Researcher: The binder covers a largely hydrophobic surface of helices, loops and a strand on its target, an excisionase-family DNA binding domain-containing protein from Streptosporangiaceae.

The target is: MRLPERATMTVTETARILGIHRDTAYDAVRRGDLPAIRVGRAILVPTALLAAMLGLPAPGAGDVAPP

The starting 88-residue minibinder is: MSSRRKISRRELVEFVRKNFTMILNWVERAKESGDSYSPEEVAENLRKNPEAFVAGVKIVVEADGYEISEEKEEYLKRLVKEFIERLQ

Modeller: All structures and binding effects here are computed, not measured. Each candidate is made from the best design so far, the incumbent, and compared with it.

Researcher: What does F53I do in the binder's helix 3?

Modeller: It is predicted to impair binding. Phe53 rests against target Leu49, and with isoleucine no reliable binding pose emerges. The ring may supply needed packing in this setting.

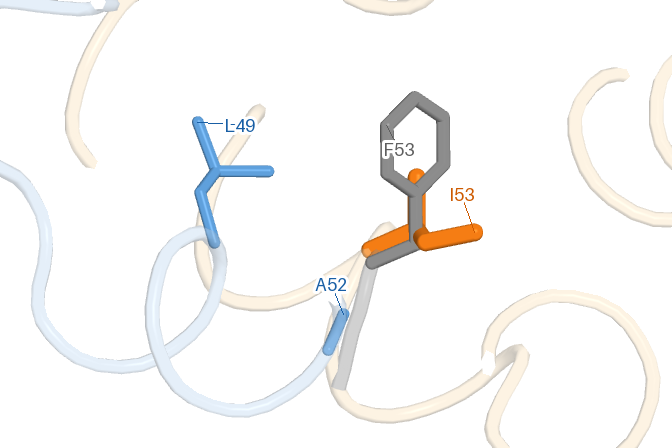
F53I beside target Leu49 and Ala52, with the old side chain gray, the new orange and target residues blue. Throughout, dashed lines are the polar contacts of just the one model drawn; only those that persist from model to model count as bonds in the text.

Researcher: What about W26F, R47K, I59V and I68V together?

Modeller: This candidate is predicted to bind more tightly and becomes the incumbent. In helix 1, Phe26 keeps tryptophan's contacts with target Leu18, Ile20 and Met53 and adds Ala28, Asp33 and Leu34. Val59 still meets target Pro46, while positions 47 and 68 make no steady contact. The smaller ring may seat better, though its contribution isn't isolated.

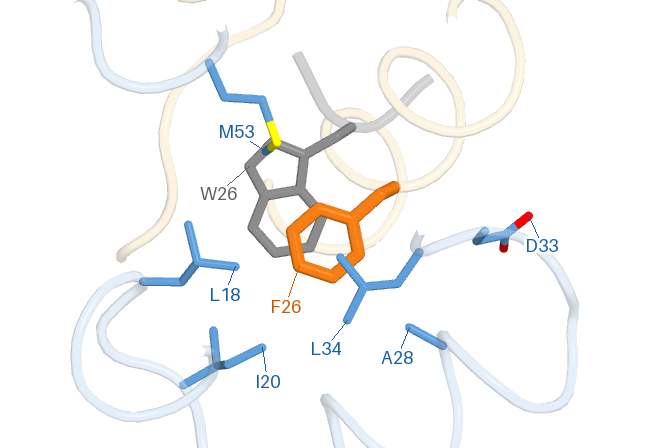
W26F among target Leu18, Ile20, Ala28, Asp33, Leu34 and Met53.

Researcher: And F26G, R29I, N49Q and A63V?

Modeller: They are strongly disfavored by the calculation, leaving no dependable pose. Glycine removes the Phe26 ring, and isoleucine cannot reproduce Arg29's salt bridge to target Asp33. Either helix 1 loss could matter, as could the other mutations.

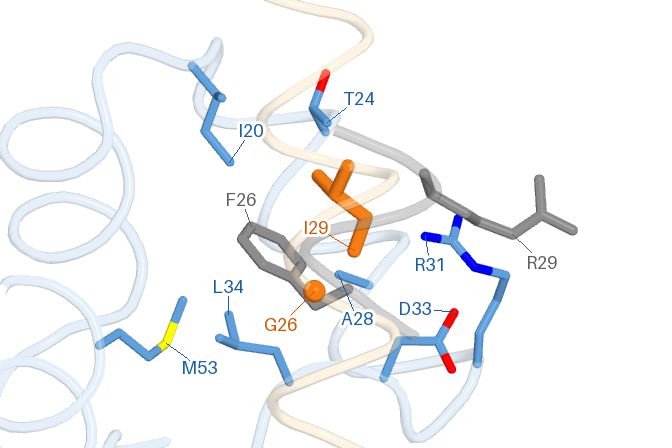
R29I and F26G laid onto the earlier design's pose, near target Arg31, Asp33, Leu34 and Met53.

Researcher: How do the loop mutations Y37I and N49M fare?

Modeller: The pair is superior by the score and carries forward. Asn49 only grazes the target, whereas Met49 lies along its Gly55, Leu56 and Pro57. Binder Ile37 gives up tyrosine's packing against target Leu54. Methionine's flexible, nonpolar chain plausibly suits that loop, but the credit is shared.

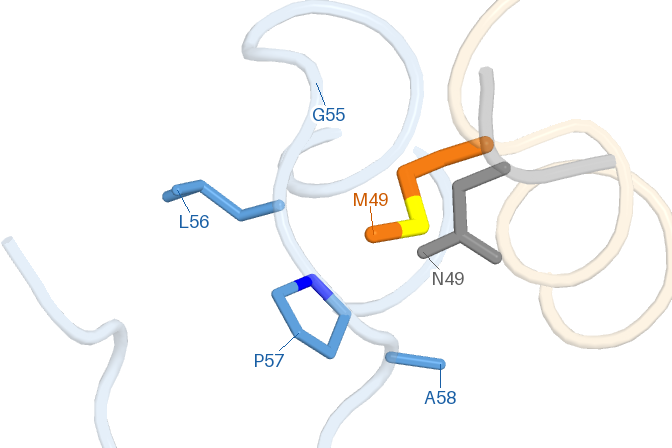
N49M beside target Gly55, Leu56, Pro57 and Ala58.

Researcher: What happens with I23V, D35E, S36N and N45Q?

Modeller: The candidate is predicted to bind far more weakly, and its placement is uncertain. In the incumbent, helix 2's Asn45 hydrogen-bonds to the backbone of target Met53, a residue Ile23 also touches. Longer glutamine and shorter valine might spoil that fit, but the four effects can't be separated.

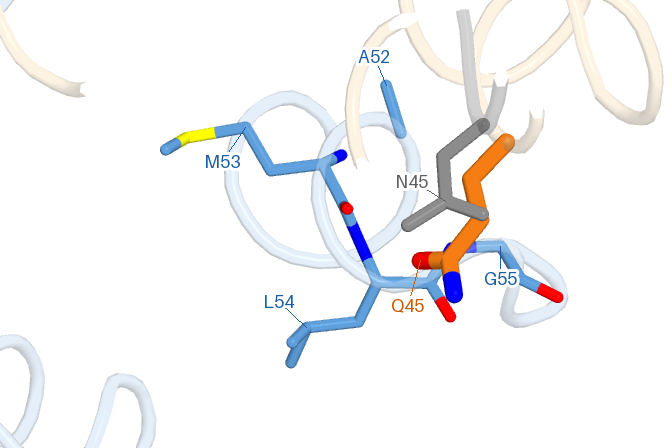
N45Q near target Ala52, Met53, Leu54 and Gly55.

Researcher: And I23Q alone, in helix 1?

Modeller: It is inferior by the score. Glutamine keeps contact with target Met53 and hydrogen-bonds to the backbone of target Leu49, but loses target Pro35. The bond probably doesn't repay burying a polar group.

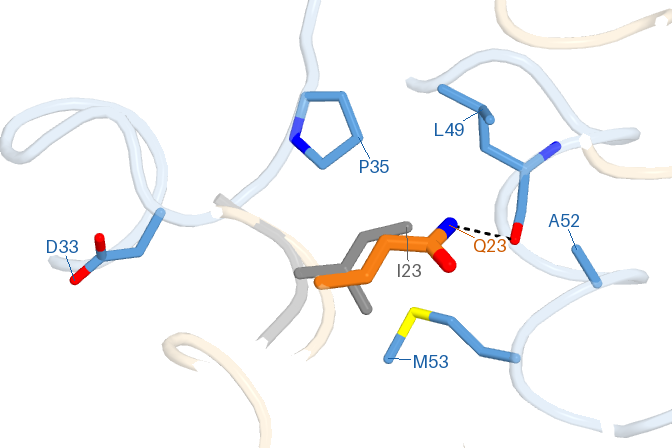
I23Q among target Pro35, Leu49 and Met53.

Researcher: What about M22W next door?

Modeller: It is predicted to impair binding severely. Met22 spans target Gly32 through Pro35. Tryptophan trades target Gly32 for Leu49 and adds a backbone hydrogen bond, but binder Ile23, Phe26 and Asp35 all lose some packing. Its bulk may displace them.

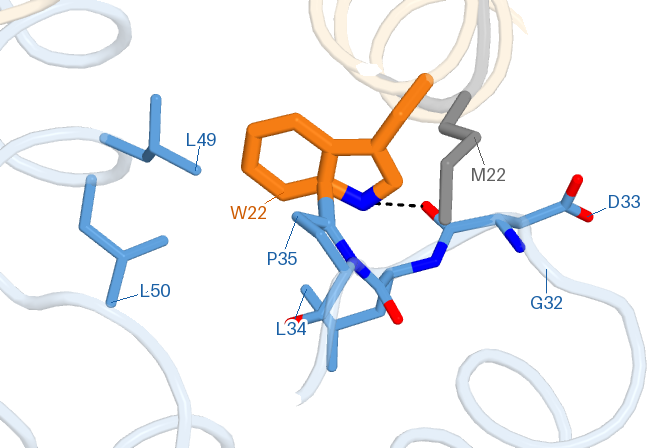
M22W beside target Gly32, Asp33, Leu34, Pro35 and Leu49.

Researcher: How about I37V with G56S?

Modeller: The calculation strongly disfavors them, and no trustworthy pose results. In the incumbent, Ile37 brushes target Met53, and helix 3's Gly56 brushes target Pro46, Ala48 and Leu49. Serine might crowd that approach, but such light contacts don't settle the cause.

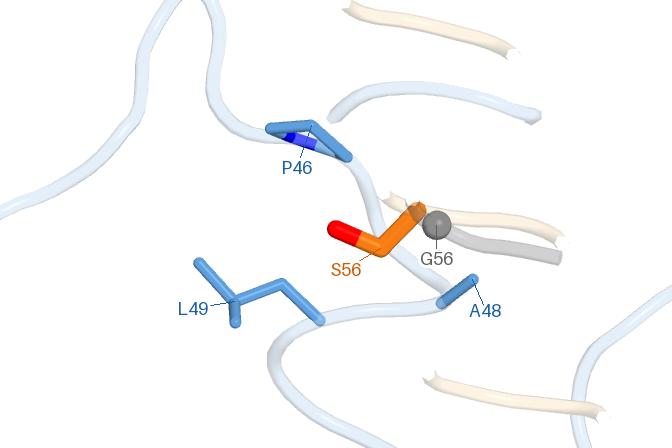
G56S near target Pro46, Ala48 and Leu49.

Researcher: What does A52R do in helix 3?

Modeller: It is far inferior by the score. The binder's alanine sits against target Ala51 and Ala52. Arginine also reaches target Leu56 and Pro57, hydrogen-bonding to the former's backbone, while binder Met49 loses Pro57. A long, charged chain seems ill suited to this nonpolar patch.

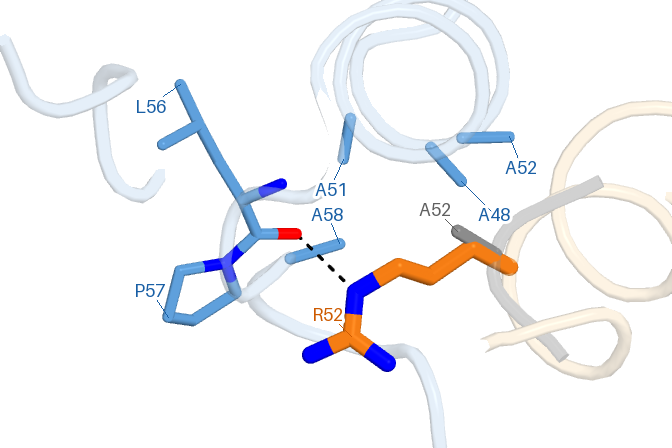
A52R beside target Ala51, Ala52, Leu56 and Pro57.

Researcher: And F26N?

Modeller: This candidate is predicted to bind much more weakly, with no reliable pose. Small, polar asparagine presumably cannot replace the ring among target Leu18, Ile20, Leu34 and Met53. As a lone mutation, it points directly to Phe26's importance.

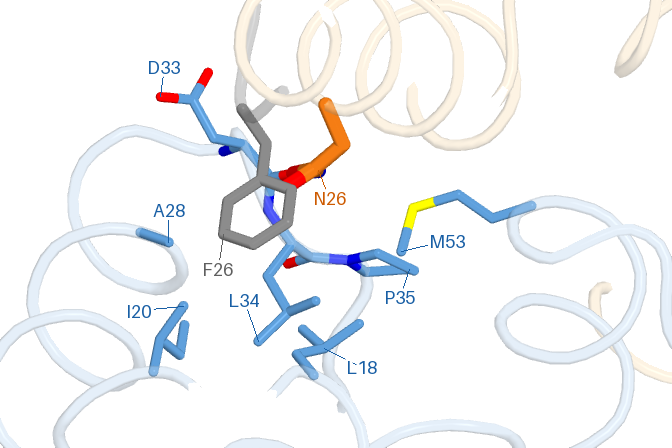
F26N among target Leu18, Ile20, Leu34 and Met53.

Researcher: What of D35S and V60S?

Modeller: They are disfavored by the calculation. Loop residue Asp35 leans on target Ile20, and helix 3's Val60 on target Ile37, whereas both serines merely skim the surface. Lost packing at either site could explain it.

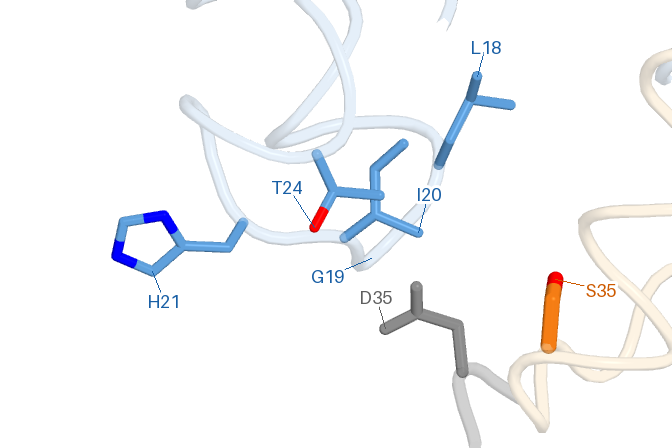
D35S near target Leu18, Gly19 and Ile20.

Researcher: How does A52Y compare?

Modeller: It is predicted to impair binding. Tyrosine keeps alanine's contacts and adds target Pro57 and Ala58, with a backbone hydrogen bond to the latter. However, binder Met49 loses target Leu56 and Pro57, suggesting competition for space.

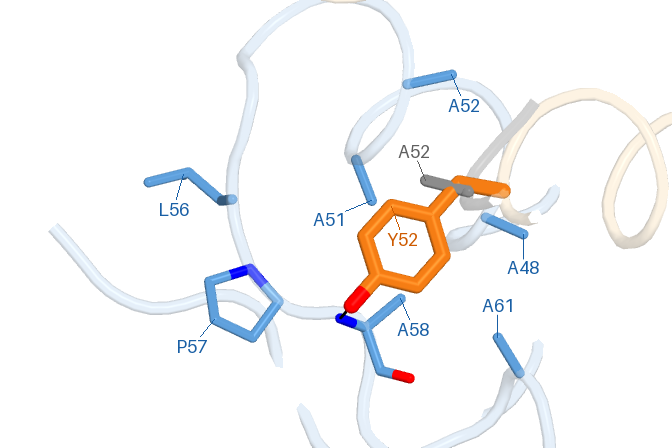
A52Y beside target Ala51, Ala52, Pro57 and Ala58.

Researcher: And I23L, V27G, F53I and F83E?

Modeller: The candidate is predicted to bind far more tightly and becomes the incumbent. Leu23 retains target Pro35 and Met53, Gly27 loses a faint touch on Met53, Ile53 only grazes target Leu49 and Ala52, and helix 4's position 83 stays off the interface. Elsewhere, Arg29 regains the salt bridge to target Asp33 lost with Y37I and N49M, and binder Ile37 reaches target Leu54, though other contacts disappear. The helices may settle differently, but the contacts don't explain so large a gain. F53I is disfavored alone, so its companions may alter or outweigh its effect.

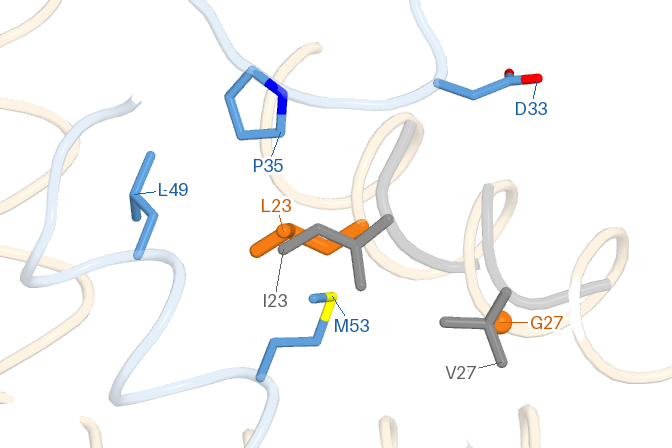
I23L and V27G near target Asp33, Pro35, Leu49 and Met53.

Researcher: What about F26Y with M49N?

Modeller: They are about level by the score, so the incumbent stays. Tyr26 keeps target Leu18 and Met53 but loses Ala28, Asp33 and Leu34, and Asn49 gives up methionine's contact with target Ala52. These thinner contacts don't account for the tie.

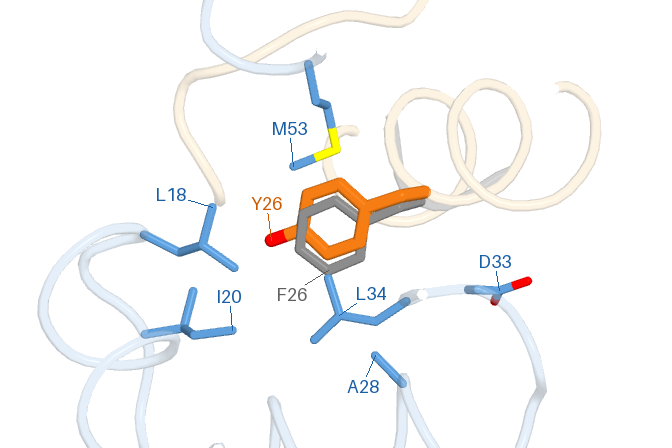
F26Y among target Leu18, Ala28, Asp33, Leu34 and Met53.

Researcher: And A52W?

Modeller: That candidate is predicted to bind more weakly. Tryptophan exchanges contact with target Ala52 for Ala48 and Ala58, probably because it cannot fit where alanine's methyl group does.

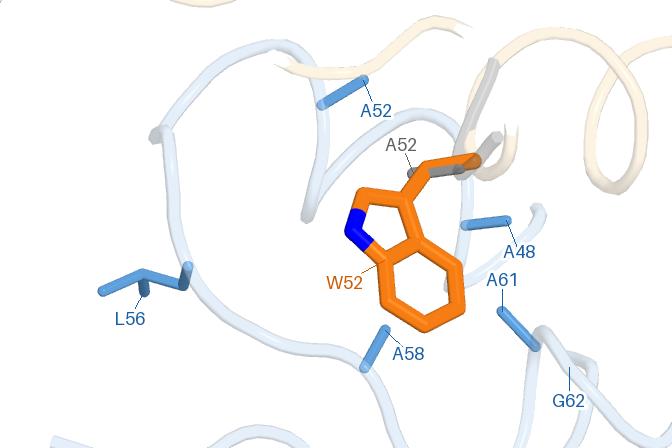
A52W beside target Ala48, Ala52 and Ala58.

Researcher: How do A55G and V59T fare in helix 3?

Modeller: They are inferior by the score. Position 55 still brushes target Ala48, and position 59 still meets target Pro46. Glycine may loosen the helix, or threonine's hydroxyl may sit poorly against the nonpolar proline ring.

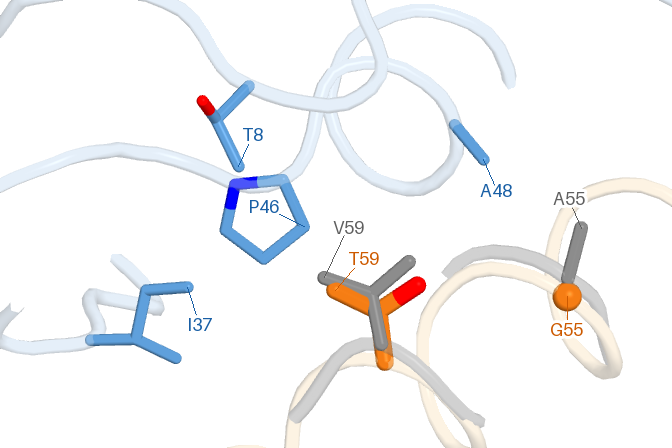
V59T and A55G near target Thr8, Ile37, Pro46 and Ala48.

Researcher: What happens with M22F, D35E, L46Y and A52T?

Modeller: Together they are predicted to impair binding greatly. Phe22 loses methionine's contact with target Leu34, although Glu35 settles against target Ile20, Tyr46 retains target Ala52, and Thr52 adds target Ala48. Every side chain grows, so crowding is plausible, but no single mutation can be blamed.

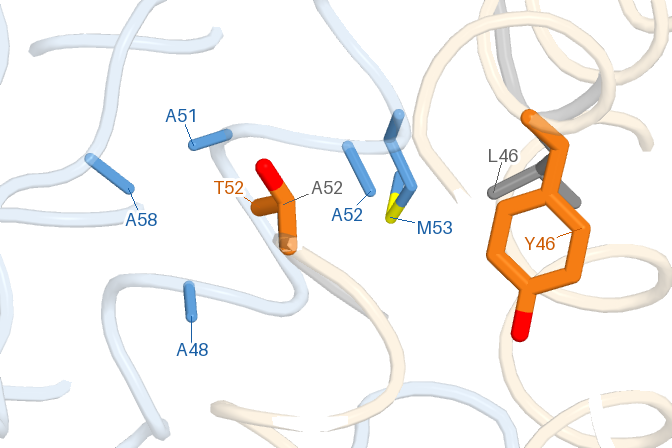
A52T and L46Y near target Ala48, Ala51, Ala52 and Met53.

Researcher: And F20L, in helix 1?

Modeller: It is favored by the calculation and is kept. Neither side chain steadily touches the target, but binder Asn19 and Leu23 now reach target Leu49, while binder Ile37 loses target Leu54. The benefit appears indirect, perhaps through repacking of helix 1.

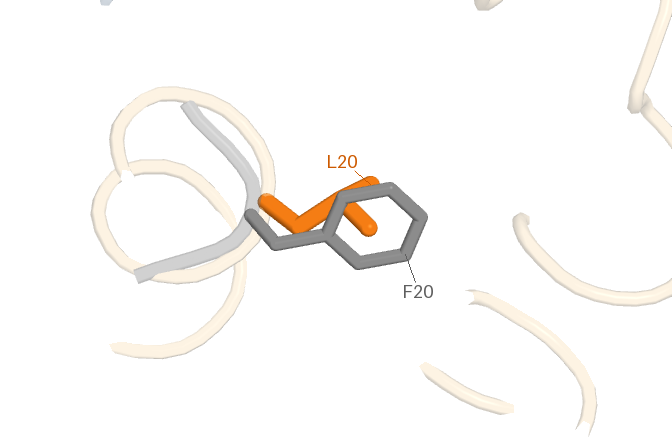
F20L, with no target residue close enough to be drawn.

Researcher: Which design comes out best overall?

Modeller: That last candidate, which is far superior to the start by the score and has a confidently predicted interface. It carries F20L, I23L, W26F, V27G, Y37I, R47K, N49M, F53I, I59V, I68V and F83E.

Its sequence is: MSSRRKISRRELVEFVRKNLTMLLNFGERAKESGDSISPEEVAENLKKMPEAIVAGVKVVVEADGYEVSEEKEEYLKRLVKEEIERLQ

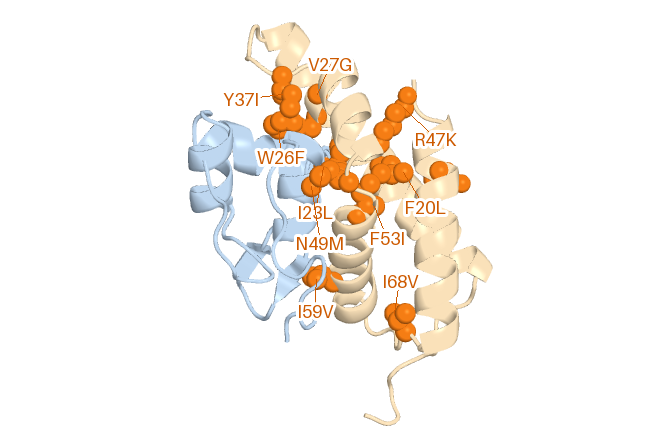
The final complex, with the target pale blue, the binder pale orange and side chains that differ from the start as orange spheres.

Researcher: So what does this target want from a binder?

Modeller: The predictions favor a hydrophobic face on helix 1: flexible Met22 along target Gly32 to Pro35, aliphatic Leu23 against target Pro35, Leu49 and Met53, and an aromatic ring at 26 among target Leu18, Ile20, Leu34 and Met53. Phenylalanine serves there, and tyrosine is tolerated alongside M49N. The best design also keeps Arg29 paired with target Asp33 and Asn45 bonded to the backbone of target Met53, though neither is tested alone.

Beyond those, the favored design places Leu46, Met49 and a small alanine at 52 against target Ala52, Val59 on target Pro46, and Val60 and Ala63 on target Ile37. The predictions argue against bulk at binder position 52, aromatic rings at 22, small residues at 26 and a polar residue at 23, and more tentatively against polar residues at 56, 59 and 60. On this surface they favor snug nonpolar packing over extra hydrogen bonds that disturb it.